Reworking a minibinder against a thioredoxin family protein

The target is a thioredoxin family protein from Actinomycetota, and the sequence may be one domain of it.

Target sequence: MEEPTLMPAEPPAARARRVRAQPLALPSVAVKVEVLFFDGCPNHRALLPHLRELLESVGAGEDVELVRVEDAAAAERERFLGSPTVRVDGEDVEPGAGERTDFGLKCRLFATPGGLRGMPADEWVLAALERARKVSA

Starting minibinder, 76 residues: MTFREMLREKARKAGLSDAQILALMNNGDSYHRRNGGRVDETVFKLMMAYLENFDYSEEQRALFKREFERYMREHQ

Computed backbone of the complex, before any changes:
């Protein structure tokens, strides 16, 4: 008997804290790119420079917003499937991710065509950016 | 002793940070639950993939490999 039932409380610090990555001095882009992370799973550090290269390759030089997910309640509210999570205009880049409900402060393994990886496949990110640019155009 | 309790105990003794311990336990729970509640070779492969793709030392990976093998033997 380990799991005491805790009465729900809505503490003010339960929400994710937003940290903006350094901006590039490039034309405005309507596409919003977010990287959600949890400190126990630091793959976002390697992901960020790679993600910026992908954005540059399609002419989408913009800020990538970093969102730290600080606790289990925030993971539920943010629908956080694990670190790192990449969203383009609010939608996860992994196909089918929107139907998953396994939220939590955990590391995220992606079943990419190249095998299990700790970051999303490039083709998923590029496809998401292409869809978002068509909508905003 | 549950799989989660084993992970916490060994991670704490190995000096992992609180955030790393939580991540390890929660990844174990996730794989274990998705595997129908069974801790078997499928869960073991996922846990090793997790340790290989995230910031763990060779010593830490070797430790957990031994503990996973021990756990599976004891819970066959």
């Amino acid at each position: 008997m380990e799991e005491p039932t805790l009465m729900p409380a809505e503490p003010p610090a339960a929400r994710a804290r937003r940290v903006r990555a350094q901006p590039l001095a490039l034309p405005s882009v309507a596409v919003k790119v977010e990287v959600l992370f949890f400190d126990g799973c630091p793959n976002h550090r390697a992901l960020l420079p790679h993600l910026r290269e992908l954005l540059e390759s399609v002419g989408a030089g913009e800020d990538v917003e970093l969102v730290r997910v600080e606790d289990a309640a925030a993971a539920e509210r943010e629908r956080f499937l694990g670190s790192p999570t990449v969203r383009v205009d609010g939608e996860d880049v992994e196909p089918g991710a929107g139907e998953r409900t396994d939220f939590g402060l955990k590391c995220r393994l992606f079943a990419t065509p190249g095998g299990l990886r700790g970051m999303p496949a490039d083709e998923w990110v590029l496809a998401a950016l292409e869809r978002a640019r068509k909508v905003s155009a | 002793m549950t799989f989660r309790e084993m992970l916490r105990e060994k991670a704490r003794k190995a000096g992992l940070s609180d955030a790393q311990i939580l991540a390890l336990m929660n990844n174990g729970d996730s794989y274990h639950r998705r595997n129908g509640g069974r801790v078997d070779e499928t869960v073991f492969k996922l846990m090793m993939a997790y340790l290989e793709n995230f910031d763990y030392s060779e010593e830490q990976r070797a430790l957990f490999k031994r503990e996973f093998e021990r756990y599976m033997r004891e819970h066959q």

The structures described here are computed models, and whether each change strengthens, weakens or preserves binding was also judged by computation, not measured in an experiment.

The first mutant carries A19K/A23Y, two substitutions on helix 2 of the binder. In the starting design, which is the first incumbent, A19 lightly touches the target's F38, D39 and G40, while A23 packs against F38. Together the substitutions are predicted to impair binding, so the starting design remains the incumbent. K19 finds no lasting contact on the target. Y23 still packs on F38 and adds G40, and the binder's R34 now packs on D102, but the backbone hydrogen bond from the binder's N53 to the target's N43 is lost. A likely reason is that the long, charged lysine gains nothing beside F38, where a small side chain had fitted.

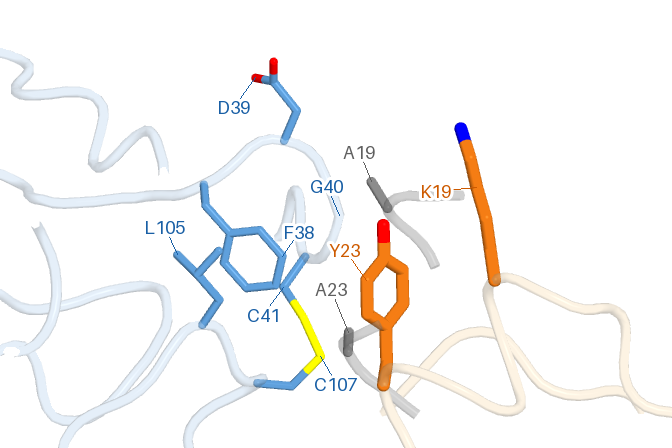
Close-up of A19K and A23Y near the target's F38, D39, G40, C41, L105 and C107, with the old side chains in gray, the new ones in orange and the target residues in blue. In every panel, a dashed line is a polar contact in that particular model; only those that persist from model to model count as bonds in the text.

The next mutant combines N27F on helix 2 with L46W on helix 3. The side chain of N27 hydrogen-bonds to the backbone of the target's C107 and also packs on that residue; L46 makes only slight contact with L109 and L116. This pair, too, is predicted to impair binding, and the incumbent stays. F27 packs on L109 instead of C107, W46 packs on L116, and N53 gains packing on G118. The added packing does not appear to make up for the hydrogen bond at C107, which a phenylalanine side chain cannot form.

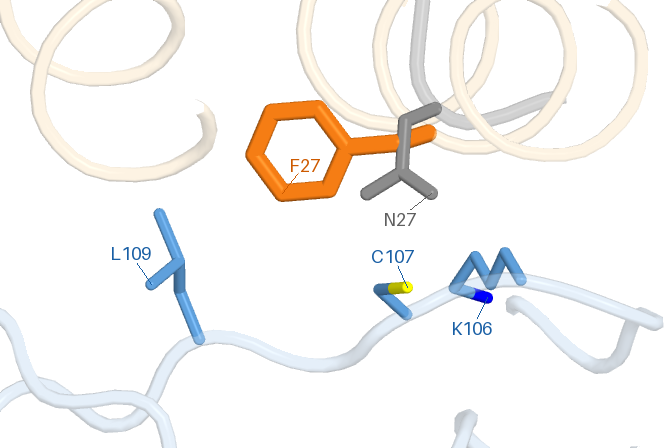
Close-up of N27F with the target's K106, C107 and L109.

N26T/F54M changes one residue on helix 2 and one in the loop after helix 3. N26 uses its side chain to hydrogen-bond to the backbone of the target's L105, and F54 packs against C41, N43, C107 and G118. The mutant is predicted to impair binding severely, and the incumbent is kept. The model does not settle on a reliable placement for it, so its new contacts cannot be read. One plausible factor is the loss of the aromatic ring at position 54, since methionine is greasy but flexible; the share owed to N26T remains unknown.

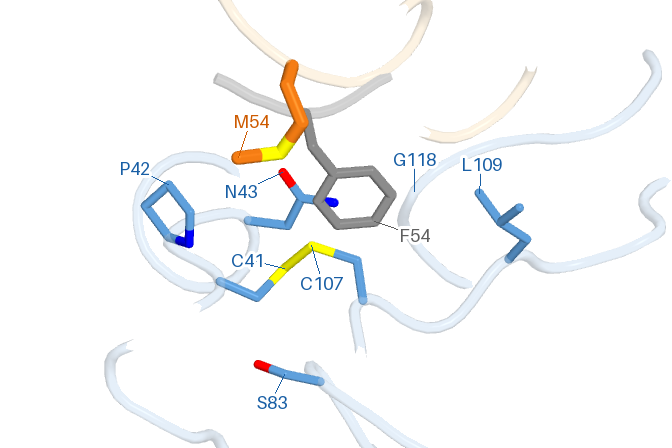
Close-up of F54M with the target's C41, P42, N43, S83, C107, L109 and G118.

L22W/A23F enlarges two neighboring side chains on helix 2. L22 packs on the target's F38 and L105, and A23 on F38. Here binding is predicted to be greatly impaired, which leaves the incumbent in place. W22 keeps F38 but loses L105. F23 packs on both F38 and G40, and S30 gains a hydrogen bond to K106, yet F54 no longer packs on G118. Two larger aromatic residues side by side may simply be too bulky for this part of the interface.

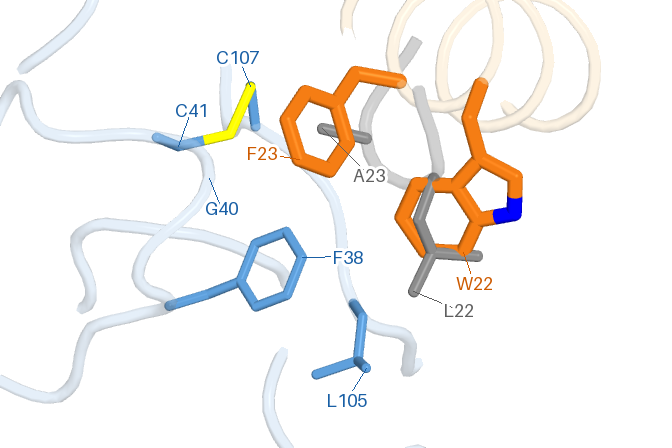
Close-up of L22W and A23F with the target's F38, G40, C41, L105 and C107.

Both substitutions in L46A/N53Q lie on helix 3. L46 only grazes L109 and L116. N53 does much more: its backbone hydrogen-bonds to the target's N43, its side chain hydrogen-bonds to the backbone of G118, and it packs on L109 and R117. The double mutant is predicted to impair binding, so nothing is carried forward. Q53 retains every one of those contacts, and A46 loses only the slight touch on L116. The contacts therefore do not account for the result, although glutamine's longer, more flexible side chain may be held less firmly.

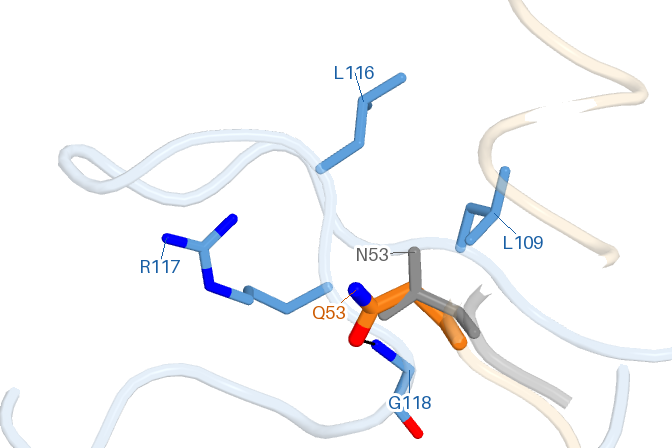
Close-up of N53Q with the target's L109, L116, R117 and G118.

A23G/F54L trims a side chain at each of two contact positions. A23 packs on F38, and F54 covers C41, N43, C107 and G118. The prediction is a large loss of binding, and the incumbent survives. G23 now makes only slight contact with F38, L105 and K106, while L54 keeps C107 alone. The smaller, nonaromatic leucine probably cannot cover the surface that phenylalanine does, though the pair does not show how much of the loss comes from A23G.

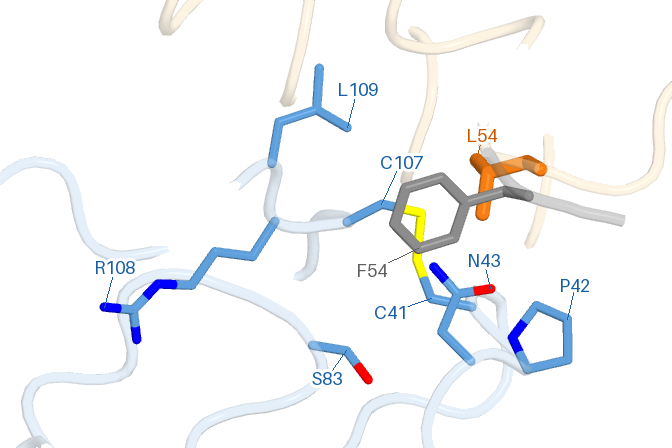
Close-up of F54L with the target's C41, P42, N43, S83, C107, R108 and L109.

Q20Y/D55Y introduces two tyrosines, one on helix 2 and one in the loop beside F54. Q20 has a faint contact with the target's G40, and D55 has no lasting contact at all. The mutant is predicted to impair binding by a wide margin, and the incumbent does not change. Its placement on the target is uncertain, so there are no new contacts to interpret. The old contacts offer little explanation either; added bulk at the edge of the interface is one possibility.

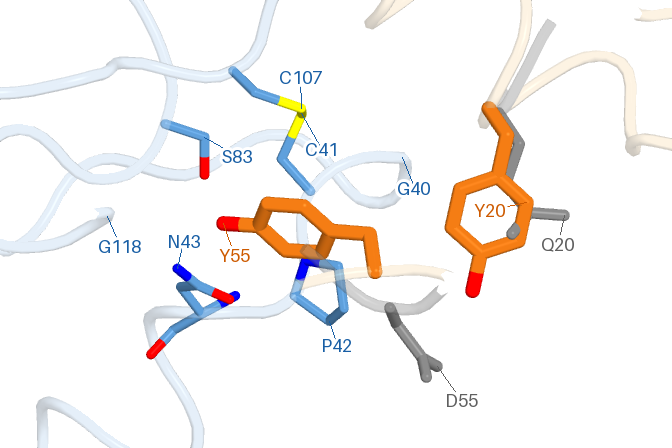
Close-up of Q20Y and D55Y, with the mutant laid onto the earlier design's pose, and the target's G40, C41, P42, N43, S83, C107 and G118.

Y50F/F54W exchanges one aromatic residue for another at two places, on helix 3 and in the loop that follows. Y50 packs on C107; F54 packs on C41, N43, C107 and G118. Predicted binding is essentially unchanged, and the incumbent is retained. F50 still packs on C107. W54 keeps C41 and C107 and gains a side-chain hydrogen bond to the backbone of G40, but gives up N43 and G118, while N53 picks up packing on G118. These gains and losses may roughly cancel, with an aromatic ring still present at both positions.

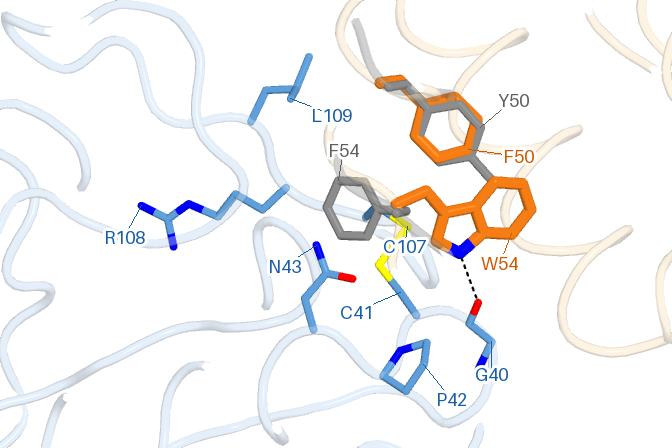
Close-up of Y50F and F54W with the target's G40, C41, P42, N43, C107, R108 and L109.

L24I/Y50F pairs a helix 2 residue that has no lasting contact with the target, L24, with Y50 on helix 3, which packs on C107. This mutant is predicted to improve binding and becomes the new incumbent, carrying both substitutions forward. I24 remains clear of the target, whereas F50 packs on L109 as well as C107. Removing tyrosine's polar hydroxyl probably suits the greasy surface of L109, but any contribution from L24I cannot be separated.

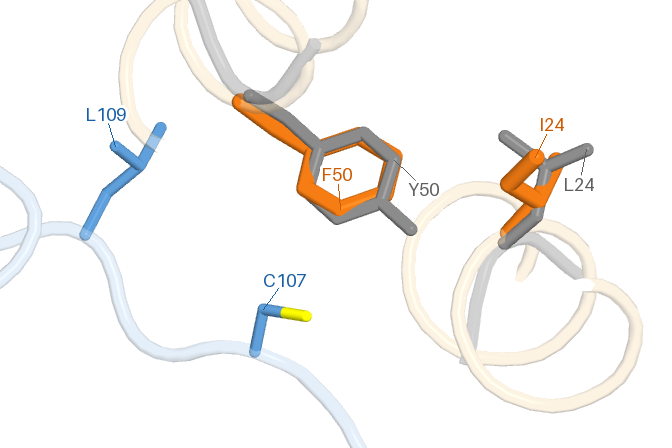
Close-up of L24I and Y50F with the target's C107 and L109.

Q20Y/F50W starts from that new incumbent. Q20 lightly touches G40, and F50 packs on C107 and L109. The mutant is predicted to impair binding strongly, so the incumbent with I24 and F50 stays. No dependable placement emerges, and the new contacts are unknown. Tryptophan may be too large for the space that phenylalanine occupies, but Q20Y could be responsible for some or all of the loss.

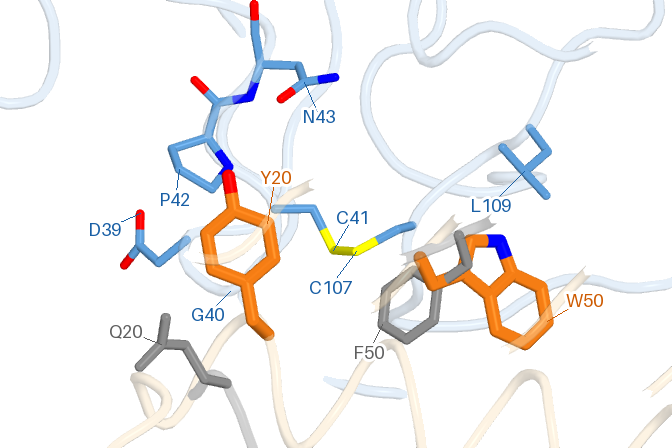
Close-up of Q20Y and F50W, with the mutant laid onto the earlier design's pose, and the target's D39, G40, C41, P42, N43, C107 and L109.

In Y31W/F54R, the helix 2 residue Y31 has slight contact with C107 and L109, while F54 in the loop packs on C41, N43, C107, R108 and G118. Binding is predicted to be badly impaired, and the incumbent is unchanged. Again the model gives no trustworthy position for the mutant. Arginine at position 54 replaces an aromatic ring with a positive charge close to the target's own R108, which is likely to be unfavorable.

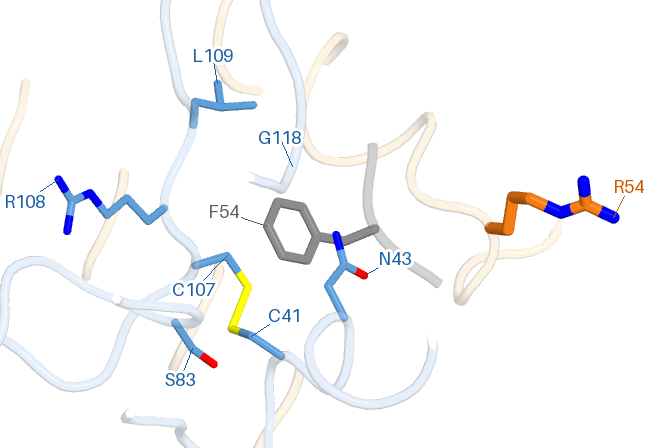
Close-up of F54R, with the mutant laid onto the earlier design's pose, and the target's C41, N43, S83, C107, R108, L109 and G118.

N27M/L46V returns to two positions on helices 2 and 3. N27 holds the backbone of C107 through its side chain and packs on the same residue; L46 just brushes L109 and L116. A large loss of binding is predicted, and the incumbent remains. M27 still packs on C107 but has no hydrogen bond, and V46 touches the same residues as before. N26 gains packing on L105 and K106, and S30 a hydrogen bond to K106, while F50 and N53 both lose L109. The missing hydrogen bond at C107 is the most direct explanation, since methionine cannot replace it.

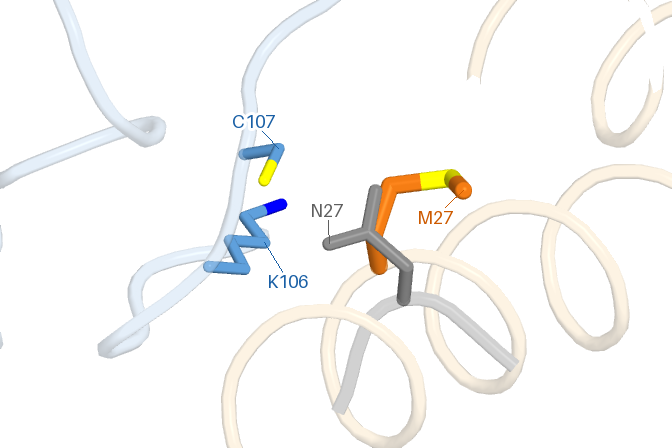
Close-up of N27M with the target's K106 and C107.

N27Q/N53V alters two asparagines. N27 makes the contacts just described. N53 hydrogen-bonds through its backbone to N43 and through its side chain to the backbone of L116 and G118, and it packs on L109 and R117. The pair is predicted to impair binding greatly, leaving the incumbent as it was. Q27 packs on L109 and loses its hold on C107. V53 keeps the backbone hydrogen bond and packs on L109, L116 and R117, but its side chain can no longer hydrogen-bond. N26 gains K106; F50 loses L109, and F54 trades C41 and R108 for L109. Losing side-chain hydrogen bonds at both positions probably contributes.

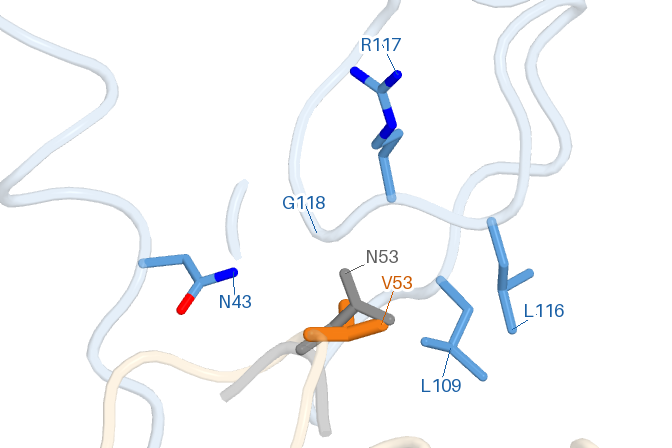
Close-up of N53V with the target's N43, L109, L116, R117 and G118.

A23Y/N53E combines a larger residue on helix 2 with a charged one on helix 3. In the incumbent, A23 lightly touches F38, G40, C41, L105 and C107, and N53 has the contacts given above. The mutant is predicted to impair binding heavily, and the incumbent holds. Its placement is too uncertain to reveal new contacts. Glutamate's added length and negative charge may disturb the close fit around N53, although A23Y could also play a part.

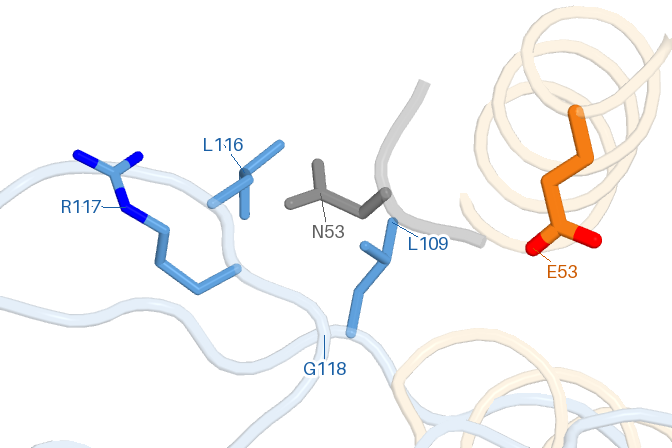
Close-up of N53E, with the mutant laid onto the earlier design's pose, and the target's L109, L116, R117 and G118.

With A23E/L46I, the charge moves to helix 2, where A23 has light contact with five target residues; L46, on helix 3, has only slight contact with L109 and L116. Predicted binding falls sharply, and the incumbent is not replaced. The model cannot place this mutant with confidence. A negative charge near the nonpolar side chains of F38 and L105 is a probable cause, while the effect of L46I stays unresolved.

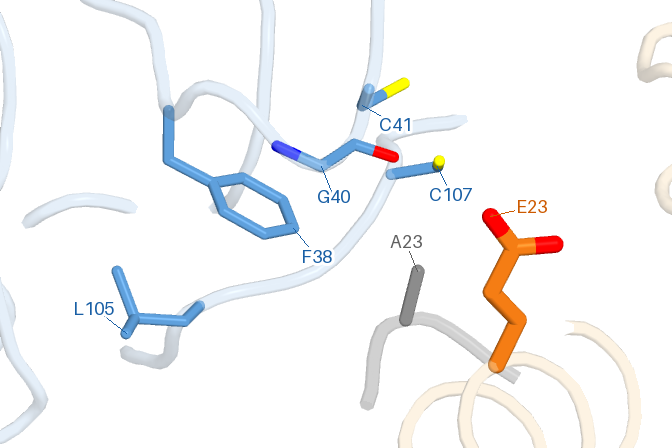
Close-up of A23E with the target's F38, G40, C41, L105 and C107.

R34Q/L46A removes a charge from helix 2 and trims helix 3. R34 forms a salt bridge with the target's D102 but also sits near the like-charged R100; L46 contributes its usual slight touches. The mutant is predicted to impair binding severely, and the incumbent is kept. No reliable new contacts can be described. Glutamine is uncharged and cannot form the salt bridge, which may explain part of the loss.

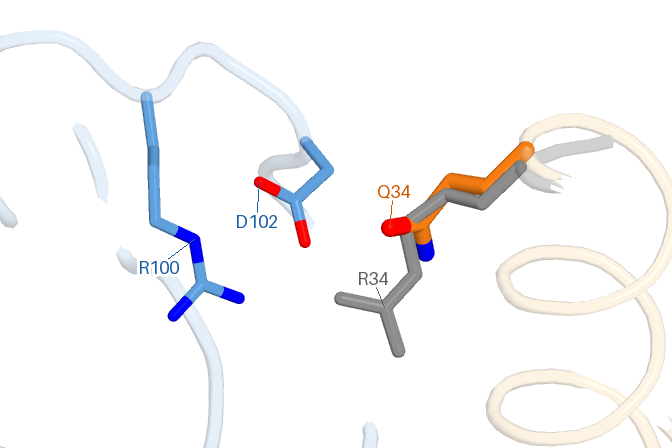
Close-up of R34Q, with the mutant laid onto the earlier design's pose, and the target's R100 and D102.

N26Y/A49Y places tyrosines on helices 2 and 3. The side chain of N26 hydrogen-bonds to the backbone of L105, and A49 packs on L116. This change is predicted to impair binding by a large amount, so the incumbent stands. The mutant's position on the target is unclear. Tyrosine is far bulkier than alanine and may not fit at position 49, but the pair cannot show which substitution does more harm.

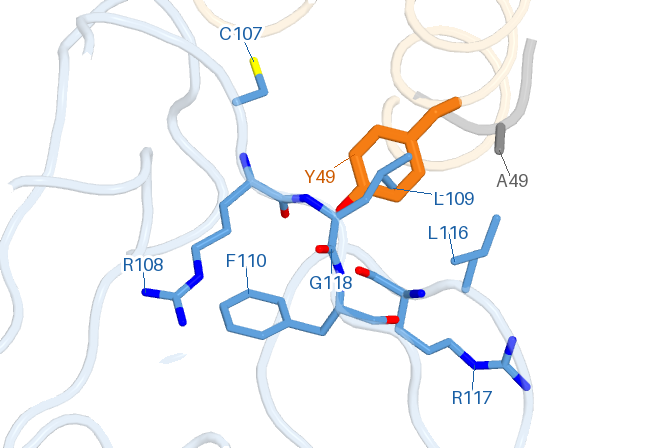
Close-up of A49Y, with the mutant laid onto the earlier design's pose, and the target's C107, R108, L109, F110, L116, R117 and G118.

A19S/H32M changes two more residues of helix 2. A19 has slight contact with F38, D39 and G40, and H32 has no lasting contact with the target. The mutant is predicted to improve binding and replaces the incumbent, with both substitutions retained. S19 now packs on F38, L22 gains packing on L105, and M32 still does not contact the target. Serine is small enough to sit close to F38, which may help, but the contribution of H32M cannot be isolated.

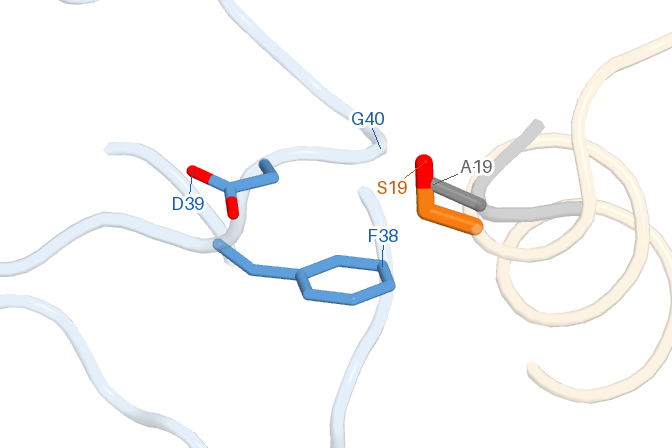
Close-up of A19S with the target's F38, D39 and G40.

This last mutant is the best design overall. It differs from the starting design by A19S, L24I, H32M and Y50F, and its predicted improvement over that design is large.

Final sequence: MTFREMLREKARKAGLSDSQILAIMNNGDSYMRRNGGRVDETVFKLMMAFLENFDYSEEQRALFKREFERYMREHQ

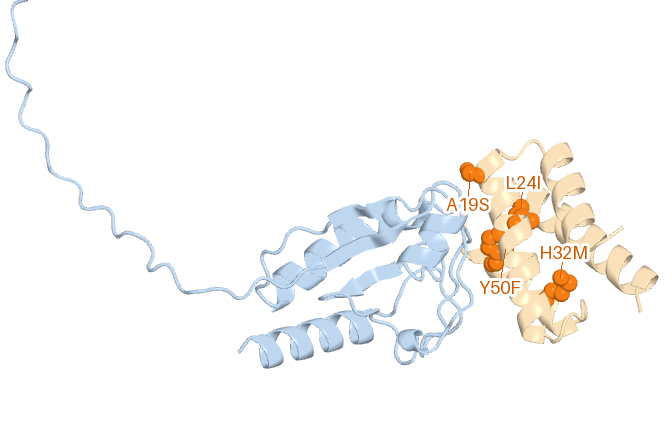
The whole final complex, with the target in pale blue, the binder in pale orange and the side chains that differ from the start shown as orange spheres.

For this target, the predictions favor a binder that combines greasy packing with a few well-placed polar side chains. On helix 2, S19 and L22 pack on F38, and L22 also reaches L105. Small residues look best at positions 19 and 23: lysine at 19, and glycine, phenylalanine, tyrosine or glutamate at 23, all appear in losing pairs. N26 and N27 are best left as asparagines, because their side chains hold the backbone of L105 and C107. All three replacements at 27 lose that hydrogen bond, and every mutant containing them is predicted to bind less well.

On helix 3, phenylalanine at 50 packs on C107 and L109 and is the favored choice, while tryptophan there appears only in a losing pair. N53 should also stay: its side chain hydrogen-bonds to the target's backbone near L116 and its own backbone to N43, and glutamine, valine and glutamate all accompany losses. In the loop, position 54 calls for an aromatic residue. Phenylalanine is the safest choice, tryptophan appears in a neutral pair, and methionine, leucine and arginine appear only in pairs with large predicted losses.

Some advice is less certain. R34 is worth keeping for its possible salt bridge with D102, although the final model shows it only near the like-charged R100. Tyrosine at 20 or 49 is best avoided, as is changing L46, whose contacts are too slight to explain the repeated losses. Because every mutant changes two residues, these lessons describe what the predictions favor, not the proven effect of any single substitution.